The target was an archaeal type II toxin-antitoxin system PemK/MazF family toxin.

Target sequence: MSLKQGSIVLVDFSYSNLKETKYRPALVISSSEYNEQSSDIVVLRVTSRGRDSSWELKILKNDMAEGTLDIEPSYVKVDSIYSVEKNIIRKVVARLKEEKIKEIKDQLIELFS

Starting binder sequence: SEDDELFLEFAEILVNLKDEKVRRKLIKEVLKALENPFDVIYAISLVEKGEVKTPEEVRGKLTPEPRKKVGEVLKENPEARKAFKEAREALKKQ

In silico complex, binder last:
């Protein structure tokens, strides 16, 4: 499995109201060890409609170690922490550089200060 | 195990300690000391939202390895140990 911490995935929300397939980007934050042991993984929401604020960290093409996002800038919503089942993950589209993962970690710890 | 017992004490503090400043200091020191704080942060967020209300529920939101790592930090990290002692004392007094 290539669900590594820092991977950006598309998550399938197709069934919420029986209308249409919805794929939303999310950032995998749980470790590879966690992801291997659990049917669920922990993610942060990714959006193109963010702002440069303390709760929304900008991500750019240069922040990717692998792959790409279609929309630049995109934003990681560090206050939008949720669990998704691995079986609704459609695909991995990118992975952040370690430096950016550390920045997000540091910001997320500040949520609980 | 000793680590599991320490984790359950940590979970009891998350759920029961009303003193927000002391509780959050403990959370911050534990997260800072963990190699993988992301593996525990979802469970902590559920307690903060009121969606998880017992130490056993907190335990159930984590796989075994993150729980062990929290226990290790509470034993071994000087800043987390100090915050843990303070939180235990505060819980005992309320």
């Amino acid at each position: 499995m290539s669900l590594k911490q820092g991977s950006i995935v598309l998550v399938d929300f197709s069934y919420s109201n029986l209308k249409e397939t919805k794929y939303r980007p999310a950032l995998v934050i749980s470790s590879s060890e966690y992801n291997e042991q659990s049917s669920d993984i922990v993610v942060l929401r990714v959006t193109s409609r963010g702002r440069d604020s303390s709760w929304e960290l900008k991500i750019l093409k240069n922040d990717m170690a692998e792959g790409t996002l279609d929309i630049e800038p995109s934003y990681v919503k560090v206050d939008s922490i949720y669990s998704v089942e691995k079986n609704i993950i459609r695909k991995v589209v990118a992975r952040l550089k370690e430096e950016k993962i550390k920045e997000i970690k540091d910001q997320l710890i500040e949520l609980f200060s | 195990s000793e680590d599991d017992e320490l984790f359950l004490e940590f979970a009891e503090i998350l759920v029961n300690l009303k003193d927000e400043k002391v509780r959050r200091k403990l959370i911050k020191e534990v997260l800072k000391a963990l190699e993988n704080p992301f593996d525990v942060i979802y469970a902590i967020s559920l307690v903060e939202k009121g969606e998880v209300k017992t130490p056993e529920e907190v335990r159930g939101k984590l796989t075994p390895e993150p729980r062990k790592k929290v226990g290790e930090v509470l034993k071994e990290n000087p800043e987390a140990r100090k915050a843990f002692k303070e939180a235990r004392e505060a819980l005992k007094k309320q």

The structures and effects described here were computed by a structural model and remain plausible but untested predictions.

In the first round, L31G left the binder with weaker predicted binding. The leucine, in the binder's helix 2, had rested against target I109 and F112, whereas glycine only grazed I109. Removing the side chain probably left this hydrophobic patch less well covered.

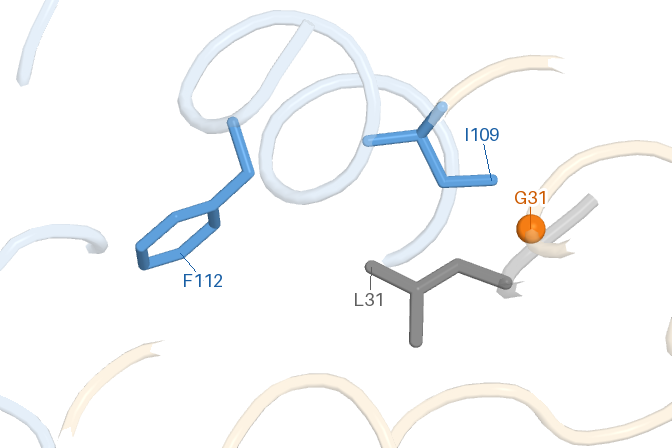
L31G beside target I109 and F112, with the old side chain gray, the new one orange and target residues blue. Throughout, dashed lines are the polar contacts of just the one model drawn; only those that persist from model to model count as bonds in the text.

When I41N was introduced into the starting design, predicted binding was greatly weakened. From helix 3, the isoleucine had nestled against target I81, L108 and F112, and the variant could not be placed reliably. A polar amide was probably ill suited to such oily neighbors.

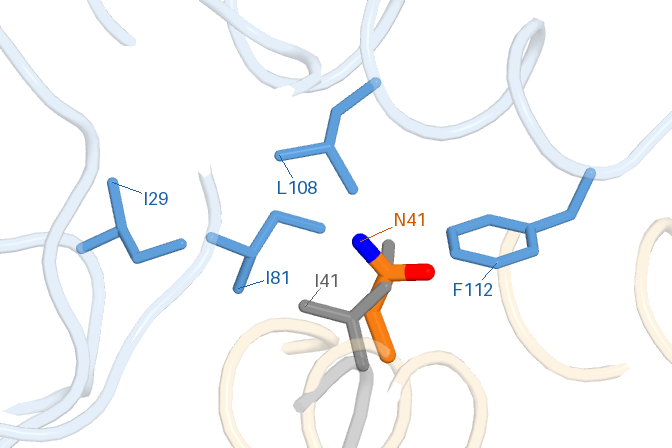
I41N laid onto the earlier pose, with target I29, I81, L108 and F112.

Were the binder to take on Y42V, the model predicted, binding would improve. Tyrosine had covered target strand residues V42, I81, Y82 and S83, while valine met target I29 and V42. The binder shifted, bringing its I41, S45 and L46 against target I109, I81 and V42, respectively. That packing may have outweighed the polar links lost by binder K28. This became the best design so far.

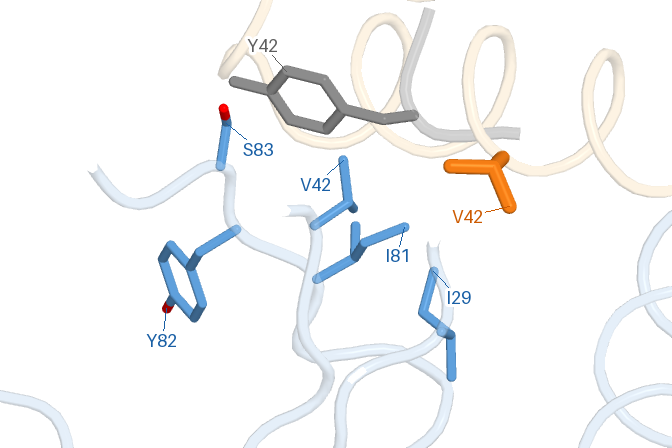
Y42V with target I29, V42, I81, Y82 and S83.

Swapping in V42A+P66A gave a weaker predicted binder. Alanine at binder position 42 still reached target V42 but lost I29, while position 66 had no consistent contact before or after. Thinner packing was a plausible cause, although losing the rigid proline could also have mattered.

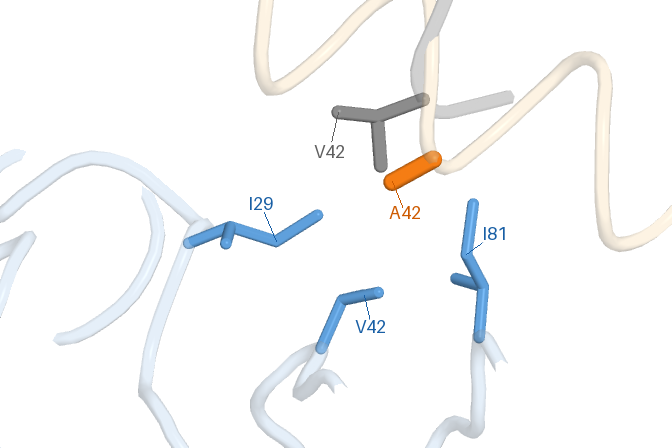
V42A with target I29, V42 and I81.

For D39N+L62N, the computed verdict was strongly unfavorable. Before and after, binder position 39 only brushed target S31, and loop position 62 only brushed target Y34. The contacts did not explain the loss.

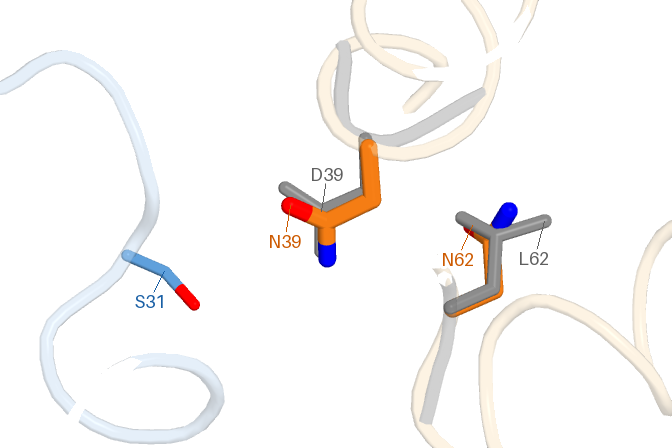
D39N+L62N with target S31.

L31Y+L46Y made the binder much weaker in the prediction, with no dependable pose. Binder L31 had leaned on target F112, and L46 on target V42, I81 and Y82. Either bulkier ring might have crowded its site.

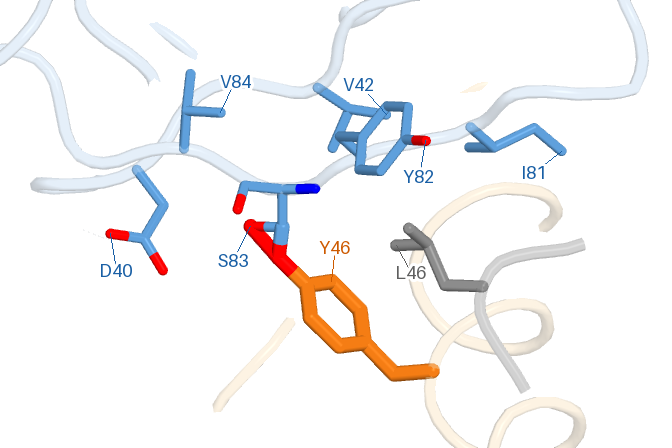
L46Y with target D40, V42, I81, Y82, S83 and V84.

When L62E was introduced into the best design so far, modelled binding fell sharply and the pose became uncertain. The leucine's glancing contact with target Y34 hardly accounted for this. Both rounds that made this position polar fared badly, so leucine may have supported the binder's own loop.

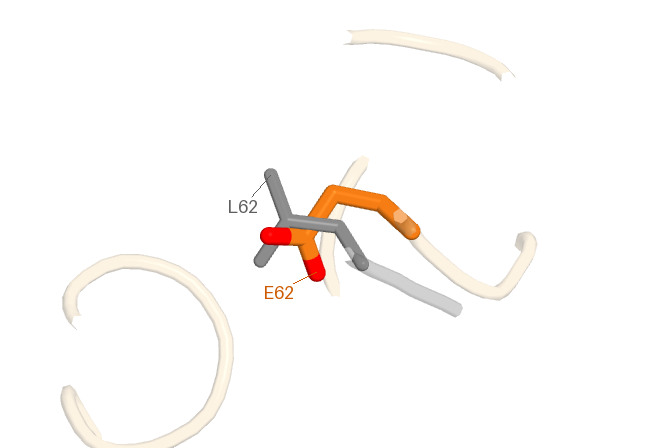
L62E, with no target residue near enough to draw.

Taking on F38Q+K49H brought a large predicted loss of binding and left no trustworthy pose. In helix 3, binder F38 had lain against target I29, K105, L108 and I109, while K49 had touched target I81 and hydrogen-bonded to the backbone of D79. Disturbing either set of contacts could have been responsible.

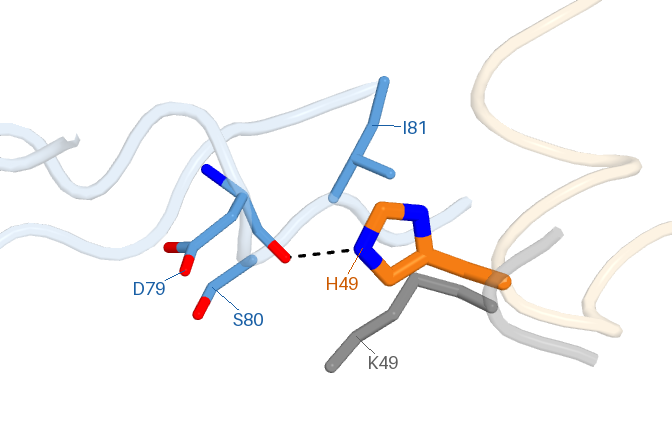
K49H with target D79, S80 and I81.

Swapping in F38G+T63L produced a stronger predicted binder. Glycine gave up the ring's packing and merely skimmed target I29, S30 and V42. In the binder's loop, leucine kept threonine's contact with target Y34 and added S38. The pose shifted, costing binder I41 and L46 some packing, but K28 regained its salt bridge to target E110 and its hydrogen bond to S113.

Removing the ring may have let the binder reseat, or the larger leucine may have suited Y34 better, but neither change was tested alone. Both were carried forward with Y42V.

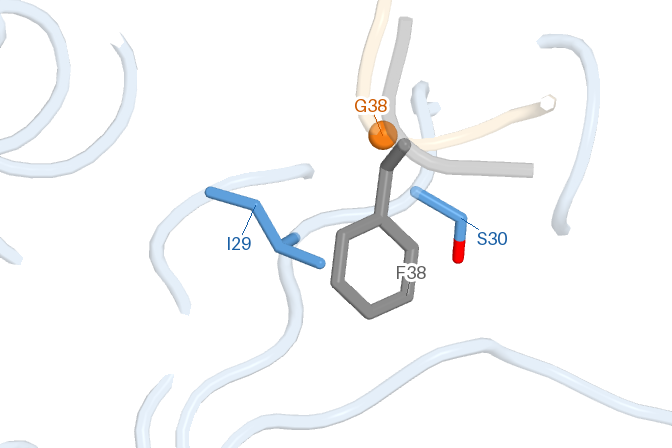
F38G with target I29 and S30, the old binder laid onto the new pose.

For E48R, the predicted verdict was heavily unfavorable, and the binder's placement became unclear. The helix 3 glutamate had lain against target F112 without forming a salt bridge to the target. Arginine's extra length or opposite charge might have disturbed that edge, though the contacts could not say which.

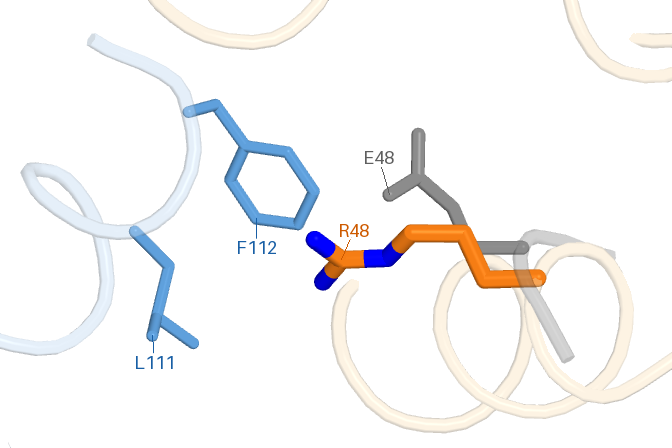
E48R laid onto the earlier pose, with target L111 and F112.

D39H left a far weaker predicted binder that had no reliable pose. In the best design so far, this helix 3 aspartate hydrogen-bonded to both the backbone and side chain of target S31 and rested on Y34. A compact carboxylate can accept such bonds together, a geometry that histidine's ring probably could not copy.

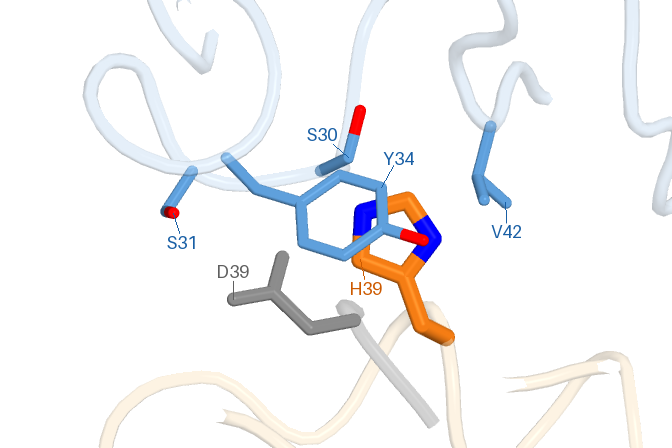
D39H with target S30, S31, Y34 and V42.

When K28Y+V42Y was introduced, predicted binding improved. In helix 2, Y28 traded lysine's salt bridge to target E110 and hydrogen bond to S113 for packing across I109, E110, F112 and S113, plus a hydrogen bond to E110. The restored binder Y42 extended valine's contacts with target V42 and I81 to Y82 and S83.

Broader aromatic coverage probably helped, and both changes were kept. Valine had earlier beaten tyrosine at position 42, so either that preference depended on the surrounding residues and pose, or Y28 more than covered the cost.

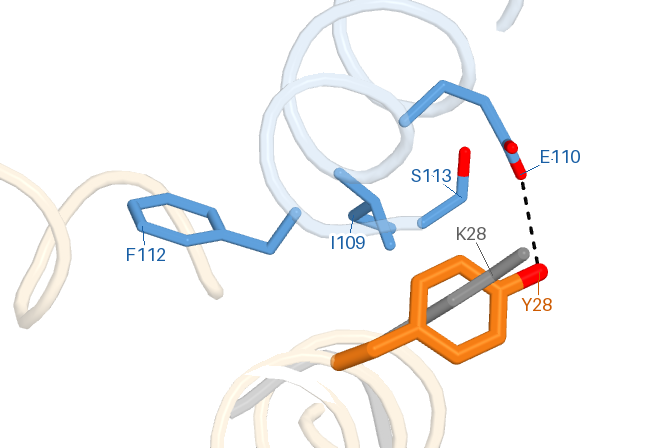
K28Y with target I109, E110, F112 and S113.

Were the binder to adopt D39L, the model indicated, binding would drop steeply. Leucine touched target S30 and Y34 but could not reproduce aspartate's hydrogen bonds to S31. Because the two side chains are similar in shape, this pointed to polar chemistry as what the site needed.

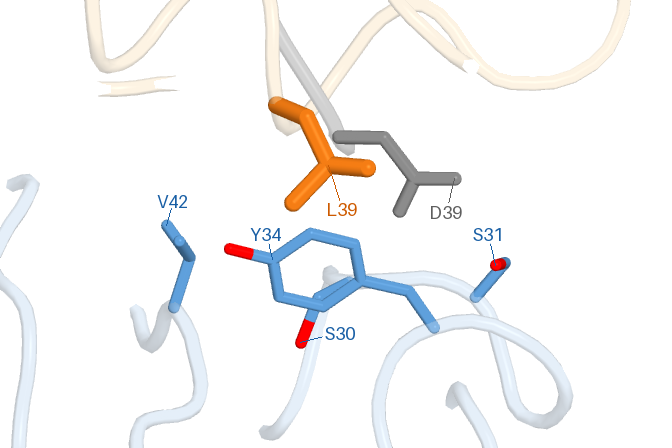
D39L with target S30, S31, Y34 and V42.

Swapping in K49N left a much weaker binder in the model. Lysine had only grazed target I81, and asparagine made no lasting contact. However, binder D39 also lost its hydrogen bonds to target S31, suggesting an indirect effect on how helix 3 sat.

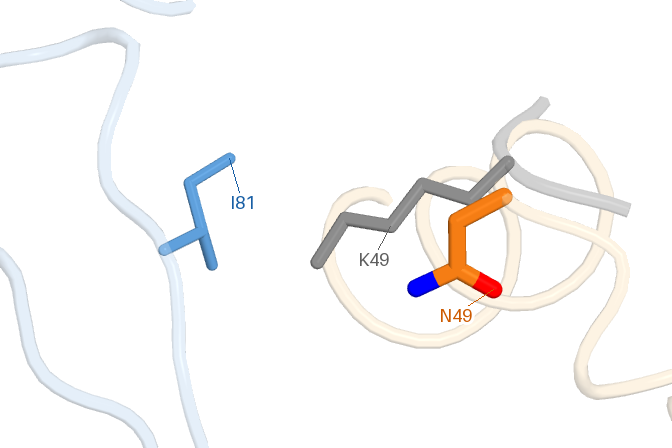
K49N with target I81.

On I41R+L63F, the computed verdict was very unfavorable, with no credible pose. Arginine put a charge where binder I41 had met target I81, L108 and F112, and phenylalanine added bulk where L63 had met target Y34 and S38. The I41N result made arginine a reasonable suspect without clearing phenylalanine.

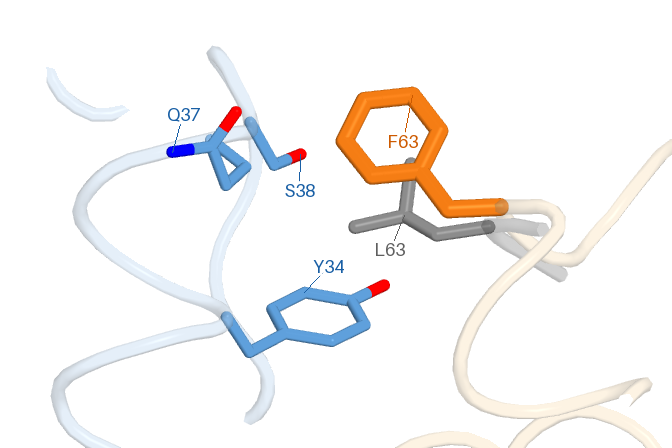
L63F laid onto the earlier pose, with target Y34, Q37 and S38.

K32L+G38N left predicted binding far weaker and the pose unresolved. Binder K32 had lightly touched target I109, and G38 had just reached target I29, S30 and V42. The reseated helix may have had little room for asparagine, but the two changes were not separated.

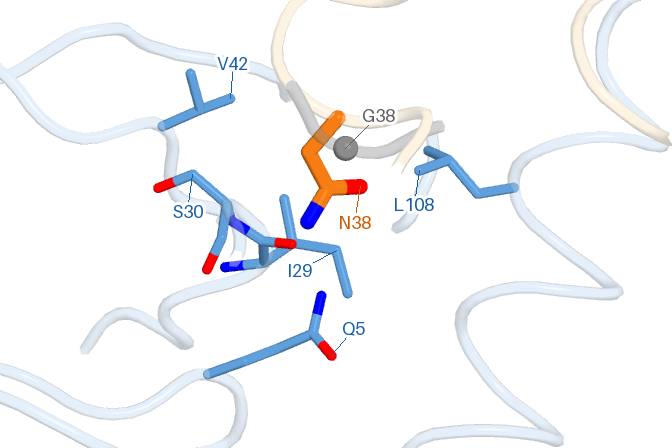
G38N laid onto the earlier pose, with target Q5, I29, S30, V42 and L108.

When I27Y+K32Y was introduced, expected binding was severely weakened, and no convincing placement emerged. Binder I27 had pressed on target F112, while K32 had skirted I109. Either large ring might have upset the fit of helix 2.

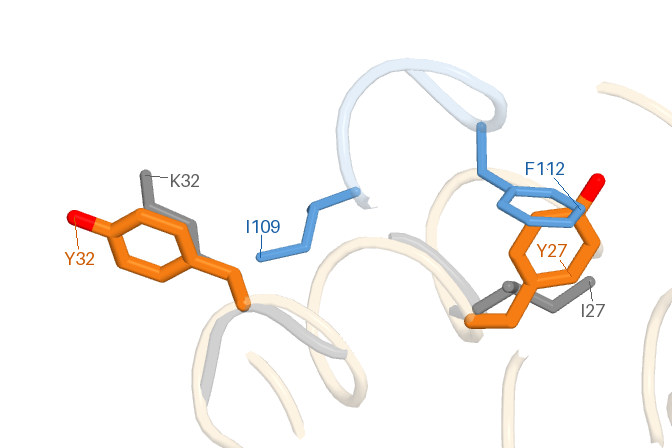
I27Y+K32Y laid onto the earlier pose, with target I109 and F112.

The best design overall was the one from round twelve, predicted to bind far better than the start. With position 42 back to tyrosine, its net changes were K28Y+F38G+T63L.

Final binder sequence: SEDDELFLEFAEILVNLKDEKVRRKLIYEVLKALENPGDVIYAISLVEKGEVKTPEEVRGKLLPEPRKKVGEVLKENPEARKAFKEAREALKKQ

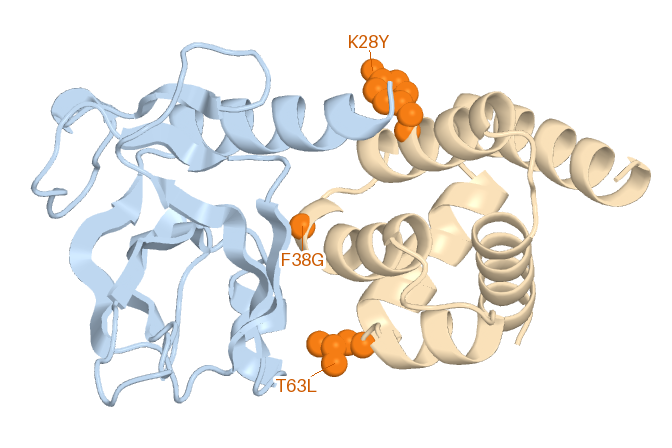
The whole final complex, with the target pale blue, the binder pale orange and side chains that differ from the start as orange spheres.

Taken together, the predictions favored a binder that covered the target's hydrophobic I81, L108, I109 and F112 with aliphatic side chains at binder positions 27, 31 and 41. They also favored aspartate at 39 to hydrogen-bond with target S31, and keeping binder E48, K49 and L62. As pairs, they favored glycine at 38 with leucine at 63 beside target Y34, and tyrosines at 28 and 42 over the target's helix end and strands.

The changes to avoid, according to the predictions, were removing the side chain at binder position 31, making 41 or 62 polar, replacing the carboxylate at 39, and reversing the charge at 48. Extra aromatic bulk at 27, 31, 32, 46 or 63 was also suspect, though it was tried only in paired changes.